The target is low molecular weight phosphotyrosine protein phosphatase, an enzyme that removes phosphate from phosphorylated tyrosines. The site considered here is made mostly of loops and mixes aromatic, polar and charged side chains.

Target sequence: MAEQVTKSVLFVCLGNICRSPIAEAVFRKLVTDQNVSDNWVIDSSAVSDWNVGRSPDPRAVSCLRHHGINTAHKARQITKEDFATFDYILCMDESNLRDLNRKGNQVKNCRAKIELLGSYDPQKQLIIEDPYYGNDSDFEAVYQQCVRCCRAFLEKVR

The starting design, a helical minibinder of 92 residues: GKSPKEIMENMYFLRIFEGMHTYFYYLLDRFSAAKKAGDRKTLREVLRNLRDLKKFAKENLAKIKDKNVAAKYEKMISDLQARMDQIKEILQ

Predicted complex (target, then binder):
């Protein structure tokens, strides 16, 4: 059908350089591989403004490249407009969720469903832990969690 | 395996790390607000506090034997320096 409804998802973590860029890139590849990319607007952002303008952490980039995925993302902070324009805001941990619910409650026209990405994990690993002070295996764990969650999310909302 | 003494020492330094991490995030919020406001006095205060935190982190790092715990401190020290350099650039 030429008029299929475009859906939108915004992945959010604290800094937008480790977890949410991985989730964004994974989901973008998933919808591209399934030939449904035209049905999706996909982005990621941060709760904080600490890293605005930065590329993803080199360890995140390396992790994605080992899985055949590239990213050109630049960190940005979530805006009030994001709450009014995205269908789904999917975040990584309870601190993200708490901050996003608070910010969303301050937006008159908040339409986004604000959820933990991990709530979609078939393996029930609800929290996607911040790998920033970890090692490459922590980044790989984040990647694997994002793959499971993004597949389940796409299947549920397609 | 690690001995009980080693586990206790690692827990001690990890608890200190969490305190430093919380304080570092507080300083980042102050940096952000001061930068937006053009508040150079607060920027100088944040710079001083980052320097003190970096010194404290280095003093503790010198006592750490576990490579994984030490790596956390080393990363935080690098991040502290990067933010100090950023503020110094603004204040020039």
């Amino acid at each position: 059908m030429a008029e299929q409804v475009t859906k939108s998802v915004l992945f959010v973590c604290l800094g937008n350089i480790c977890r949410s860029p991985i989730a964004e890139a994974v989901f973008r590849k998933l919808v591209t591989d399934q030939n449904v990319s035209d049905n999706w607007v996909i982005d990621s952002s941060a709760v904080s403004d600490w890293n605005v303008g930065r590329s993803p952490d080199p360890r995140a980039v390396s992790c994605l490249r080992h899985h055949g995925i590239n990213t050109a993302h630049k960190a940005r902070q979530i805006t009030k407009e994001d709450f009014a324009t995205f269908d789904y805001i999917l975040c990584m941990d309870e601190s993200n969720l708490r901050d996003l619910n608070r910010k969303g409650n301050q937006v008159k026209n908040c339409r986004a469903k604000i959820e933990l990405l991990g709530s979609y994990d078939p393996q029930k690993q609800l929290i996607i832990e911040d790998p920033y002070y970890g090692n490459d295996s922590d980044f790989e764990a984040v990647y694997q969690q994002c793959v499971r969650c993004c597949r389940a999310f796409l299947e549920k909302v397609r | 395996g690690k001995s009980p003494k080693e586990i206790m020492e690692n827990m001690y330094f990890l608890r200190i790390f969490e305190g430093m991490h919380t304080y570092f995030y507080y300083l980042l919020d102050r940096f952000s607000a001061a930068k937006k406001a053009g508040d150079r006095k607060t920027l100088r205060e944040v710079l001083r506090n980052l320097r003190d935190l970096k010194k404290f982190a280095k003093e503790n790092l010198a006592k750490i034997k576990d490579k994984n715990v030490a790596a956390k401190y080393e990363k935080m020290i690098s991040d502290l320096q990067a933010r100090m350099d950023q503020i110094k650039e603004i204040l020039q």

All structures and binding outcomes here are computed, not measured. Each design adds a mutation to the current lead, the best binder so far. That is initially the starting design, which has no reliably predicted position on the target.

## Design 1: Arg83Val

According to the prediction, changing arginine 83 to valine in the binder's third helix makes it worse at holding the target. Neither version docks with confidence, so contacts cannot explain the difference. Arg83 stays.

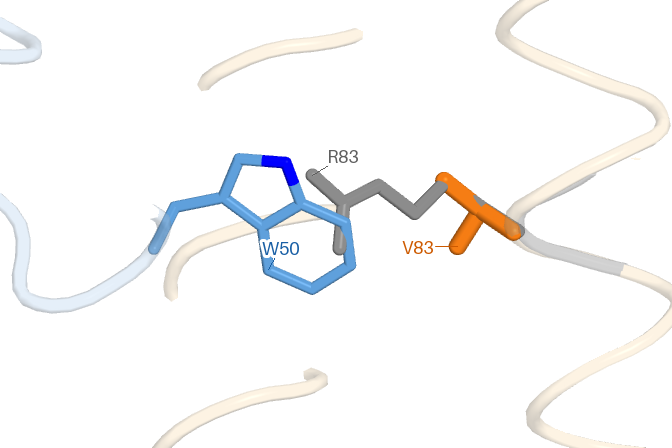
Arginine 83 to valine near target Trp50, with the old binder laid onto the new pose, the old side chain gray, the new one orange and target residues blue. Dashes in these pictures mark polar contacts in a single prediction; a bond that most other predictions lack is treated as absent in the text.

## Design 2: Ala82Glu

Evaluated next, alanine 82 to glutamate helps predicted binding greatly. The binder now takes a well-defined position, with Glu82 on helix 3 forming a salt bridge to target Arg54. Alanine has neither the reach nor the charge for this, and the new link plausibly helps anchor the helix. This design becomes the current lead.

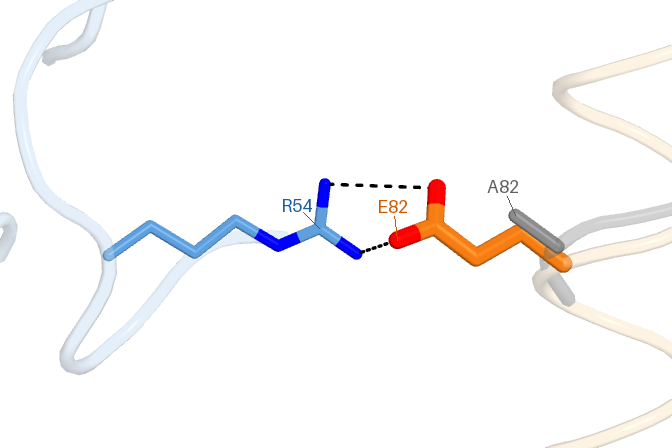
Alanine 82 to glutamate, with target Arg54.

## Design 3: Glu82Tyr

With the current lead as the baseline, glutamate 82 to tyrosine leaves predicted affinity about level. The salt bridge gives way to packing against the same target residue, Arg54. Aromatic rings often sit well against arginine, so reaching Arg54 may matter more than carrying a negative charge. The lead keeps Glu82.

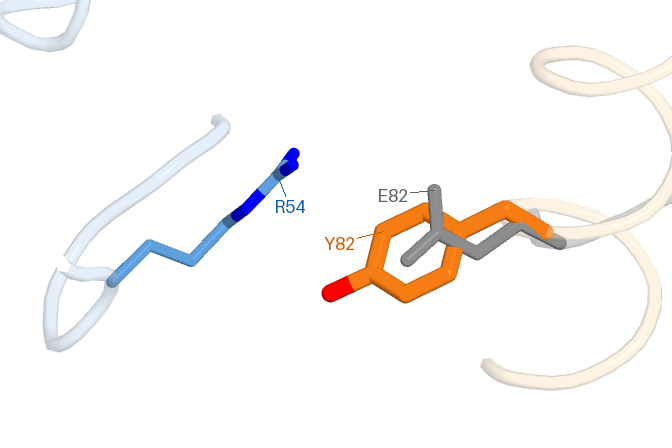
Glutamate 82 to tyrosine, with target Arg54.

## Design 4: Leu28Phe

The prediction is that leucine 28 to phenylalanine, on helix 1, leaves the binder far worse at holding the target. Either side chain rests against target Trp50, and binder Phe24 now joins in. However, binder Lys36 loses its salt bridge to target Asp49, and binder Arg83 its hydrogen bond to target Asn51. The bulkier ring may shift the binder away from these partners, and Leu28 is retained.

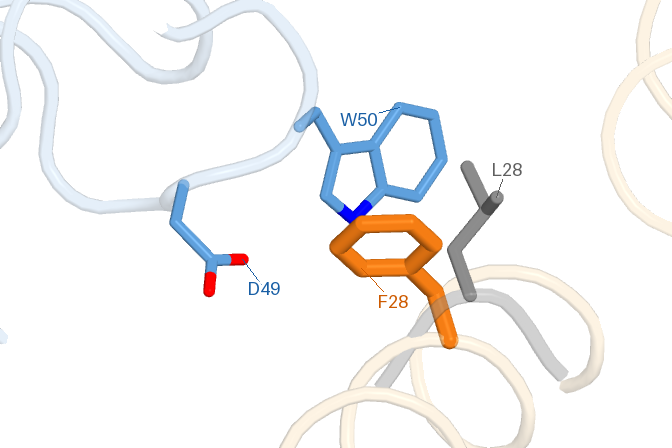
Leucine 28 to phenylalanine, with target Asp49 and Trp50.

## Design 5: Lys36Asp

When binding is computed for lysine 36 to aspartate, the mutation neither helps nor hurts appreciably. This helix 1 position trades a salt bridge with target Asp49 for a like charge beside it. The contacts do not explain why that is tolerated, though the result suggests the bridge contributes little. Lys36 remains.

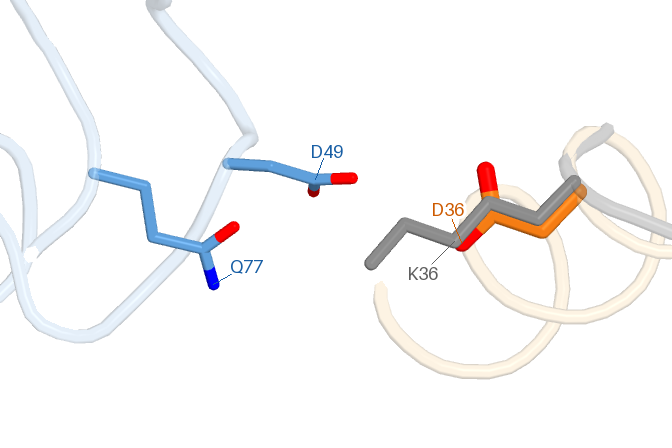
Lysine 36 to aspartate, with target Asp49 and Gln77.

## Design 6: Arg83Tyr

Relative to the current lead, arginine 83 to tyrosine lowers predicted affinity. Despite lying near the positive target Arg54, Arg83 packs against target Trp50 and hydrogen bonds to that residue's backbone and to target Asn51. Tyrosine only grazes Trp50 and Asn51, probably because a rigid ring cannot match arginine's flexible reach and hydrogen-bonding tip. The mutation is dropped.

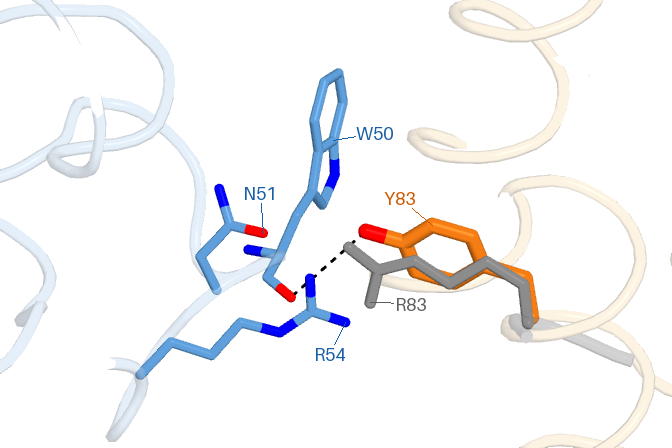
Arginine 83 to tyrosine, with target Trp50, Asn51 and Arg54.

## Design 7: Asp79Leu

In the model, aspartate 79 to leucine makes the binder much worse at holding on. From helix 3, Asp79 hydrogen bonds to target Tyr132 and Tyr133 and packs against Tyr132. Leucine is roughly similar in shape, but its side chain cannot form hydrogen bonds, which may be why no dependable binding position emerges. Asp79 stays.

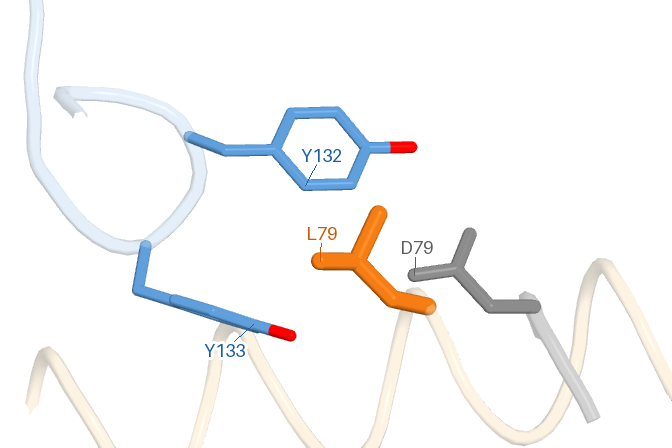
Aspartate 79 to leucine, with target Tyr132 and Tyr133.

## Design 8: Lys75Glu

On evaluation, lysine 75 to glutamate hurts predicted binding badly. Lys75, on helix 3, lies against target Tyr132 and Tyr133, with its positive charge near target Arg59. Reversing the charge might seem attractive, yet the binder can no longer be placed with confidence. Perhaps glutamate's shorter hydrocarbon stem offers the rings too little nonpolar surface. The lead is unchanged.

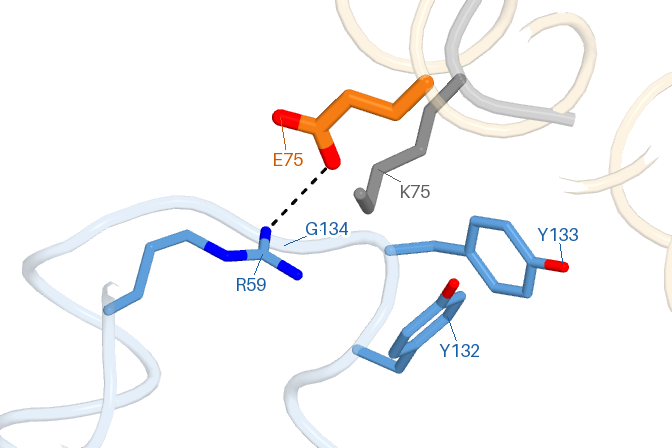
Lysine 75 to glutamate, with target Arg59, Tyr132, Tyr133 and Gly134.

## Design 9: Asp79Ile

Against the current lead, aspartate 79 to isoleucine sharply lowers expected affinity. As with leucine, the docking becomes uncertain. A differently branched hydrocarbon seems no substitute for the polar group that engages target Tyr132 and Tyr133, and aspartate is kept.

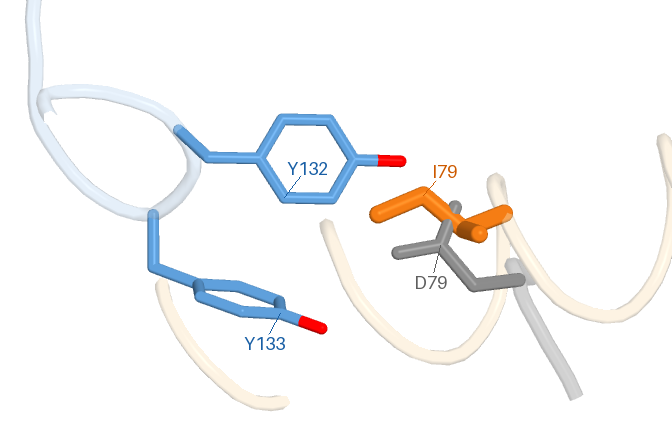
Aspartate 79 to isoleucine, with target Tyr132 and Tyr133.

## Design 10: Ser32Asn

According to the prediction, serine 32 to asparagine greatly weakens the binder's hold. Ser32, on helix 1, hydrogen bonds to target Asp49, whereas the asparagine design finds no convincing fit. Asparagine can also donate hydrogen bonds, so its larger size or different geometry is the likelier problem. Ser32 remains.

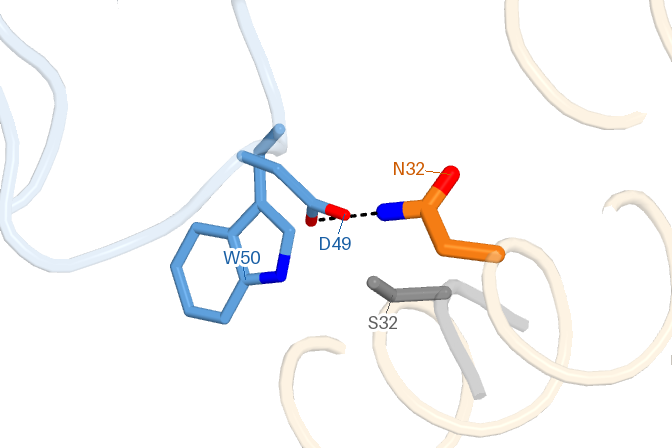
Serine 32 to asparagine, with target Asp49 and Trp50.

## Design 11: Lys72Arg

Binding is next modelled for lysine 72 to arginine, which makes little difference. From helix 3, either residue hydrogen bonds to the backbone of target Tyr133, and arginine adds packing against that tyrosine. A long, positive hydrogen-bond donor of either kind appears adequate. The lead keeps Lys72.

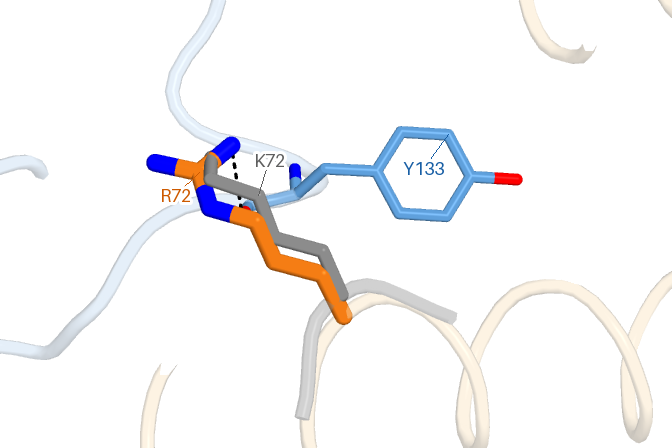
Lysine 72 to arginine, with target Tyr133.

## Design 12: Phe17Met

Compared with the current lead, phenylalanine 17 to methionine cuts predicted affinity steeply. Phe17 reaches from helix 1 to rest on target Tyr133, and with methionine the binder's placement is in doubt. Both residues are hydrophobic, which suggests that the flat, rigid ring is what matters. Phe17 is retained.

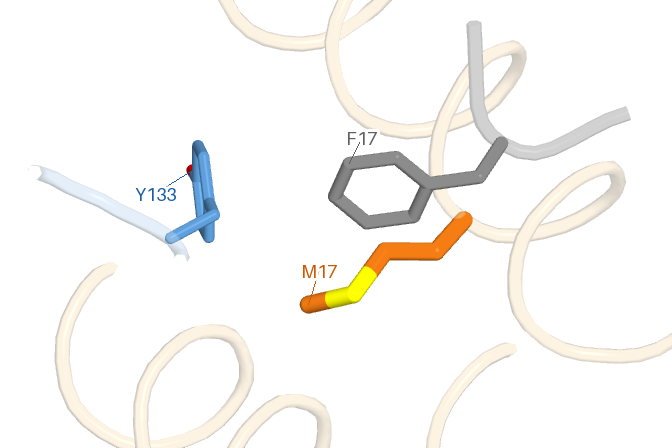
Phenylalanine 17 to methionine, with target Tyr133.

## Design 13: Lys75Leu

The prediction has lysine 75 to leucine making the binder better at holding the target. Leucine preserves the packing against target Tyr132 and Tyr133 without putting a positive charge beside target Arg59. Read with the glutamate result, this suggests that the position suits a nonpolar side chain better than either charge. The design, carrying Glu82 and Leu75, becomes the current lead.

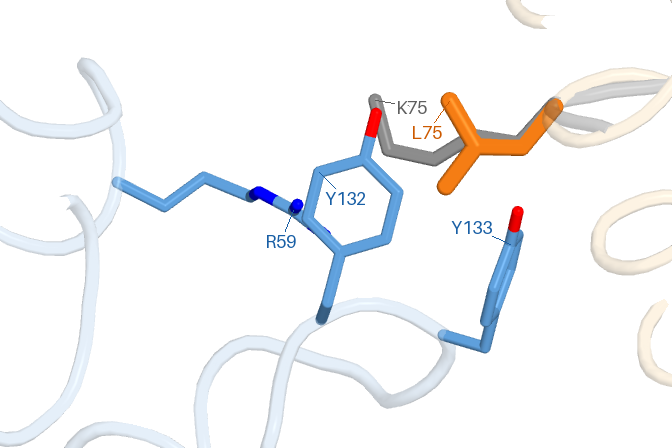
Lysine 75 to leucine, with target Arg59, Tyr132 and Tyr133.

## Design 14: Asp79Asn

When aspartate 79 to asparagine is evaluated, computed binding suffers greatly. Asparagine still hydrogen bonds to target Tyr132 and Tyr133 and still packs against Tyr132, so the contacts alone do not account for the loss. One possibility is that a charged carboxylate accepts stronger hydrogen bonds than a neutral amide. Asp79 stays.

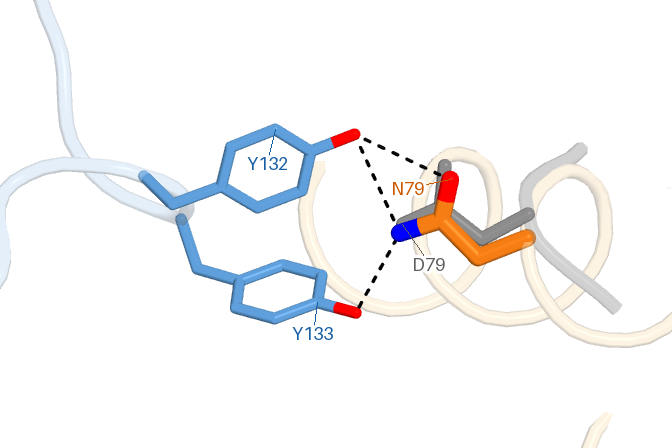
Aspartate 79 to asparagine, with target Tyr132 and Tyr133.

## Design 15: Arg83Lys

Taking the current lead as the baseline, arginine 83 to lysine reduces modelled affinity. Lysine keeps the hydrogen bond to the backbone of target Trp50 and avoids target Arg54, but loses the Trp50 packing and the bond to target Asn51. Binder Lys36 also loses its bridge to target Asp49. Positive charge alone seems unable to replace arginine's broad guanidinium group, and Arg83 is kept.

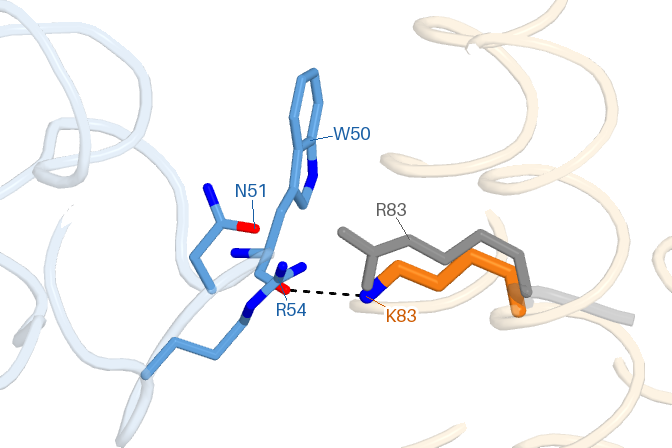
Arginine 83 to lysine, with target Trp50, Asn51 and Arg54.

## Design 16: Met76Val

Methionine 76 to valine is predicted to loosen the binder's hold. Both side chains touch target Tyr133, so no lost contact explains the result. Short, branched valine may cover the ring less well, and it is generally less favorable in a helix. Met76 remains on helix 3.

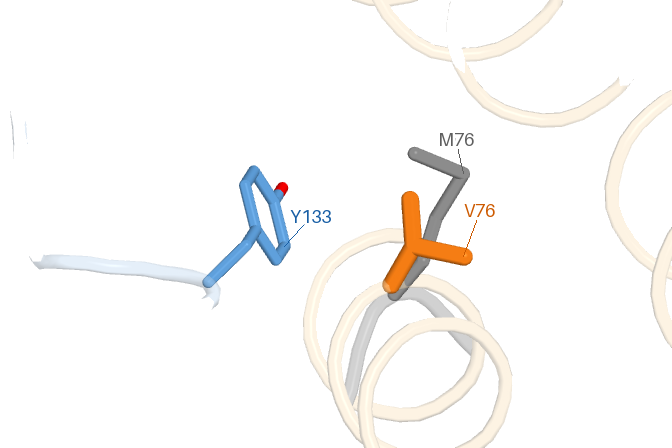
Methionine 76 to valine, with target Tyr133.

## Design 17: His21Lys

Binding is computed for histidine 21 to lysine, on helix 1, and the mutation helps. Both residues lie against target Tyr133, and the contact changes occur elsewhere: binder Asp29 now hydrogen bonds to and packs against target Trp50, while binder Arg83 gives up its packing there. The benefit may therefore come indirectly, from a small resettling of helix 1. Lys21 joins the current lead.

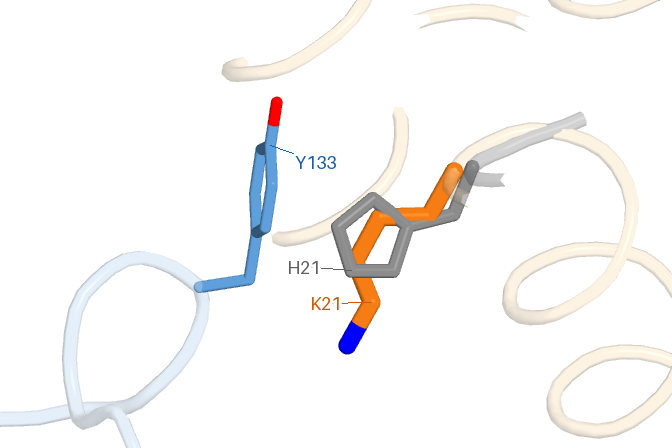
Histidine 21 to lysine, with target Tyr133.

## Design 18: Asp79Met

Set against the current lead, aspartate 79 to methionine lowers predicted affinity by a wide margin. Aspartate bonds to target Tyr132 and Tyr133, whereas methionine yields no trustworthy arrangement of the complex. Flexibility apparently cannot make up for the missing carboxylate, and the lead stands.

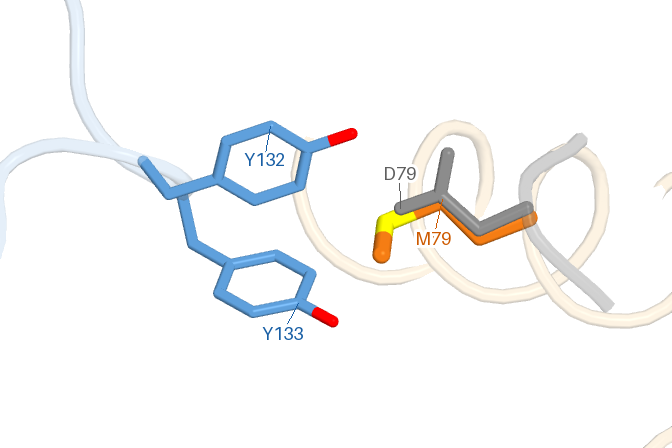
Aspartate 79 to methionine, with target Tyr132 and Tyr133.

## What this target wants from a binder

The best overall is design 17, which combines alanine 82 to glutamate, lysine 75 to leucine and histidine 21 to lysine. Its predicted binding is far better than that of the starting design, and its interface is modelled with confidence.

Final sequence: GKSPKEIMENMYFLRIFEGMKTYFYYLLDRFSAAKKAGDRKTLREVLRNLRDLKKFAKENLAKIKDKNVAAKYELMISDLQERMDQIKEILQ

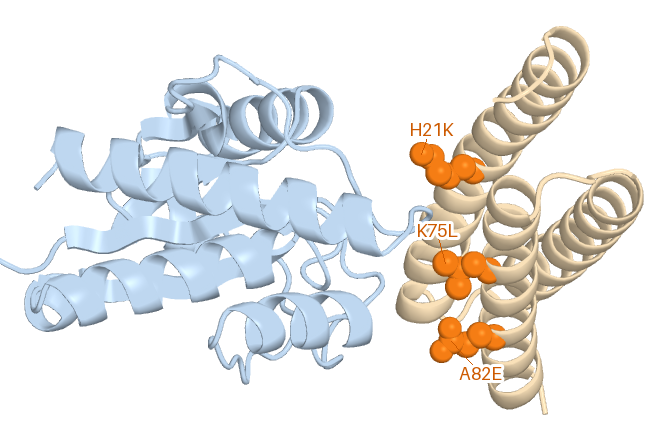
The whole final complex, with the target pale blue, the binder pale orange and the side chains that differ from the start as orange spheres.

The predictions favor a binder whose first and third helices cover two aromatic patches on the target. At target Tyr132 and Tyr133, they favor aspartate at binder position 79, where even asparagine fares far worse. Around it they prefer an aromatic ring at 17, lysine over histidine at 21, nonpolar leucine at 75 and methionine over valine at 76. Either lysine or arginine at 72 can reach the target backbone.

At the other patch, binder Tyr25, Leu28 and Asp29 gather around target Trp50, with Tyr25 also touching target Leu14. Here the predictions favor a small serine at binder position 32 for target Asp49, arginine at 83 for the Trp50 backbone and target Asn51, and a side chain at 82 that reaches target Arg54, whether glutamate or tyrosine. The charge at binder position 36 appears to matter little.

The changes to avoid, by these predictions, are removing the carboxylate at 79 or the ring at 17, adding bulk at 28 or 32, placing a negative charge at 75, shortening the side chain at 76 and replacing the arginine at 83.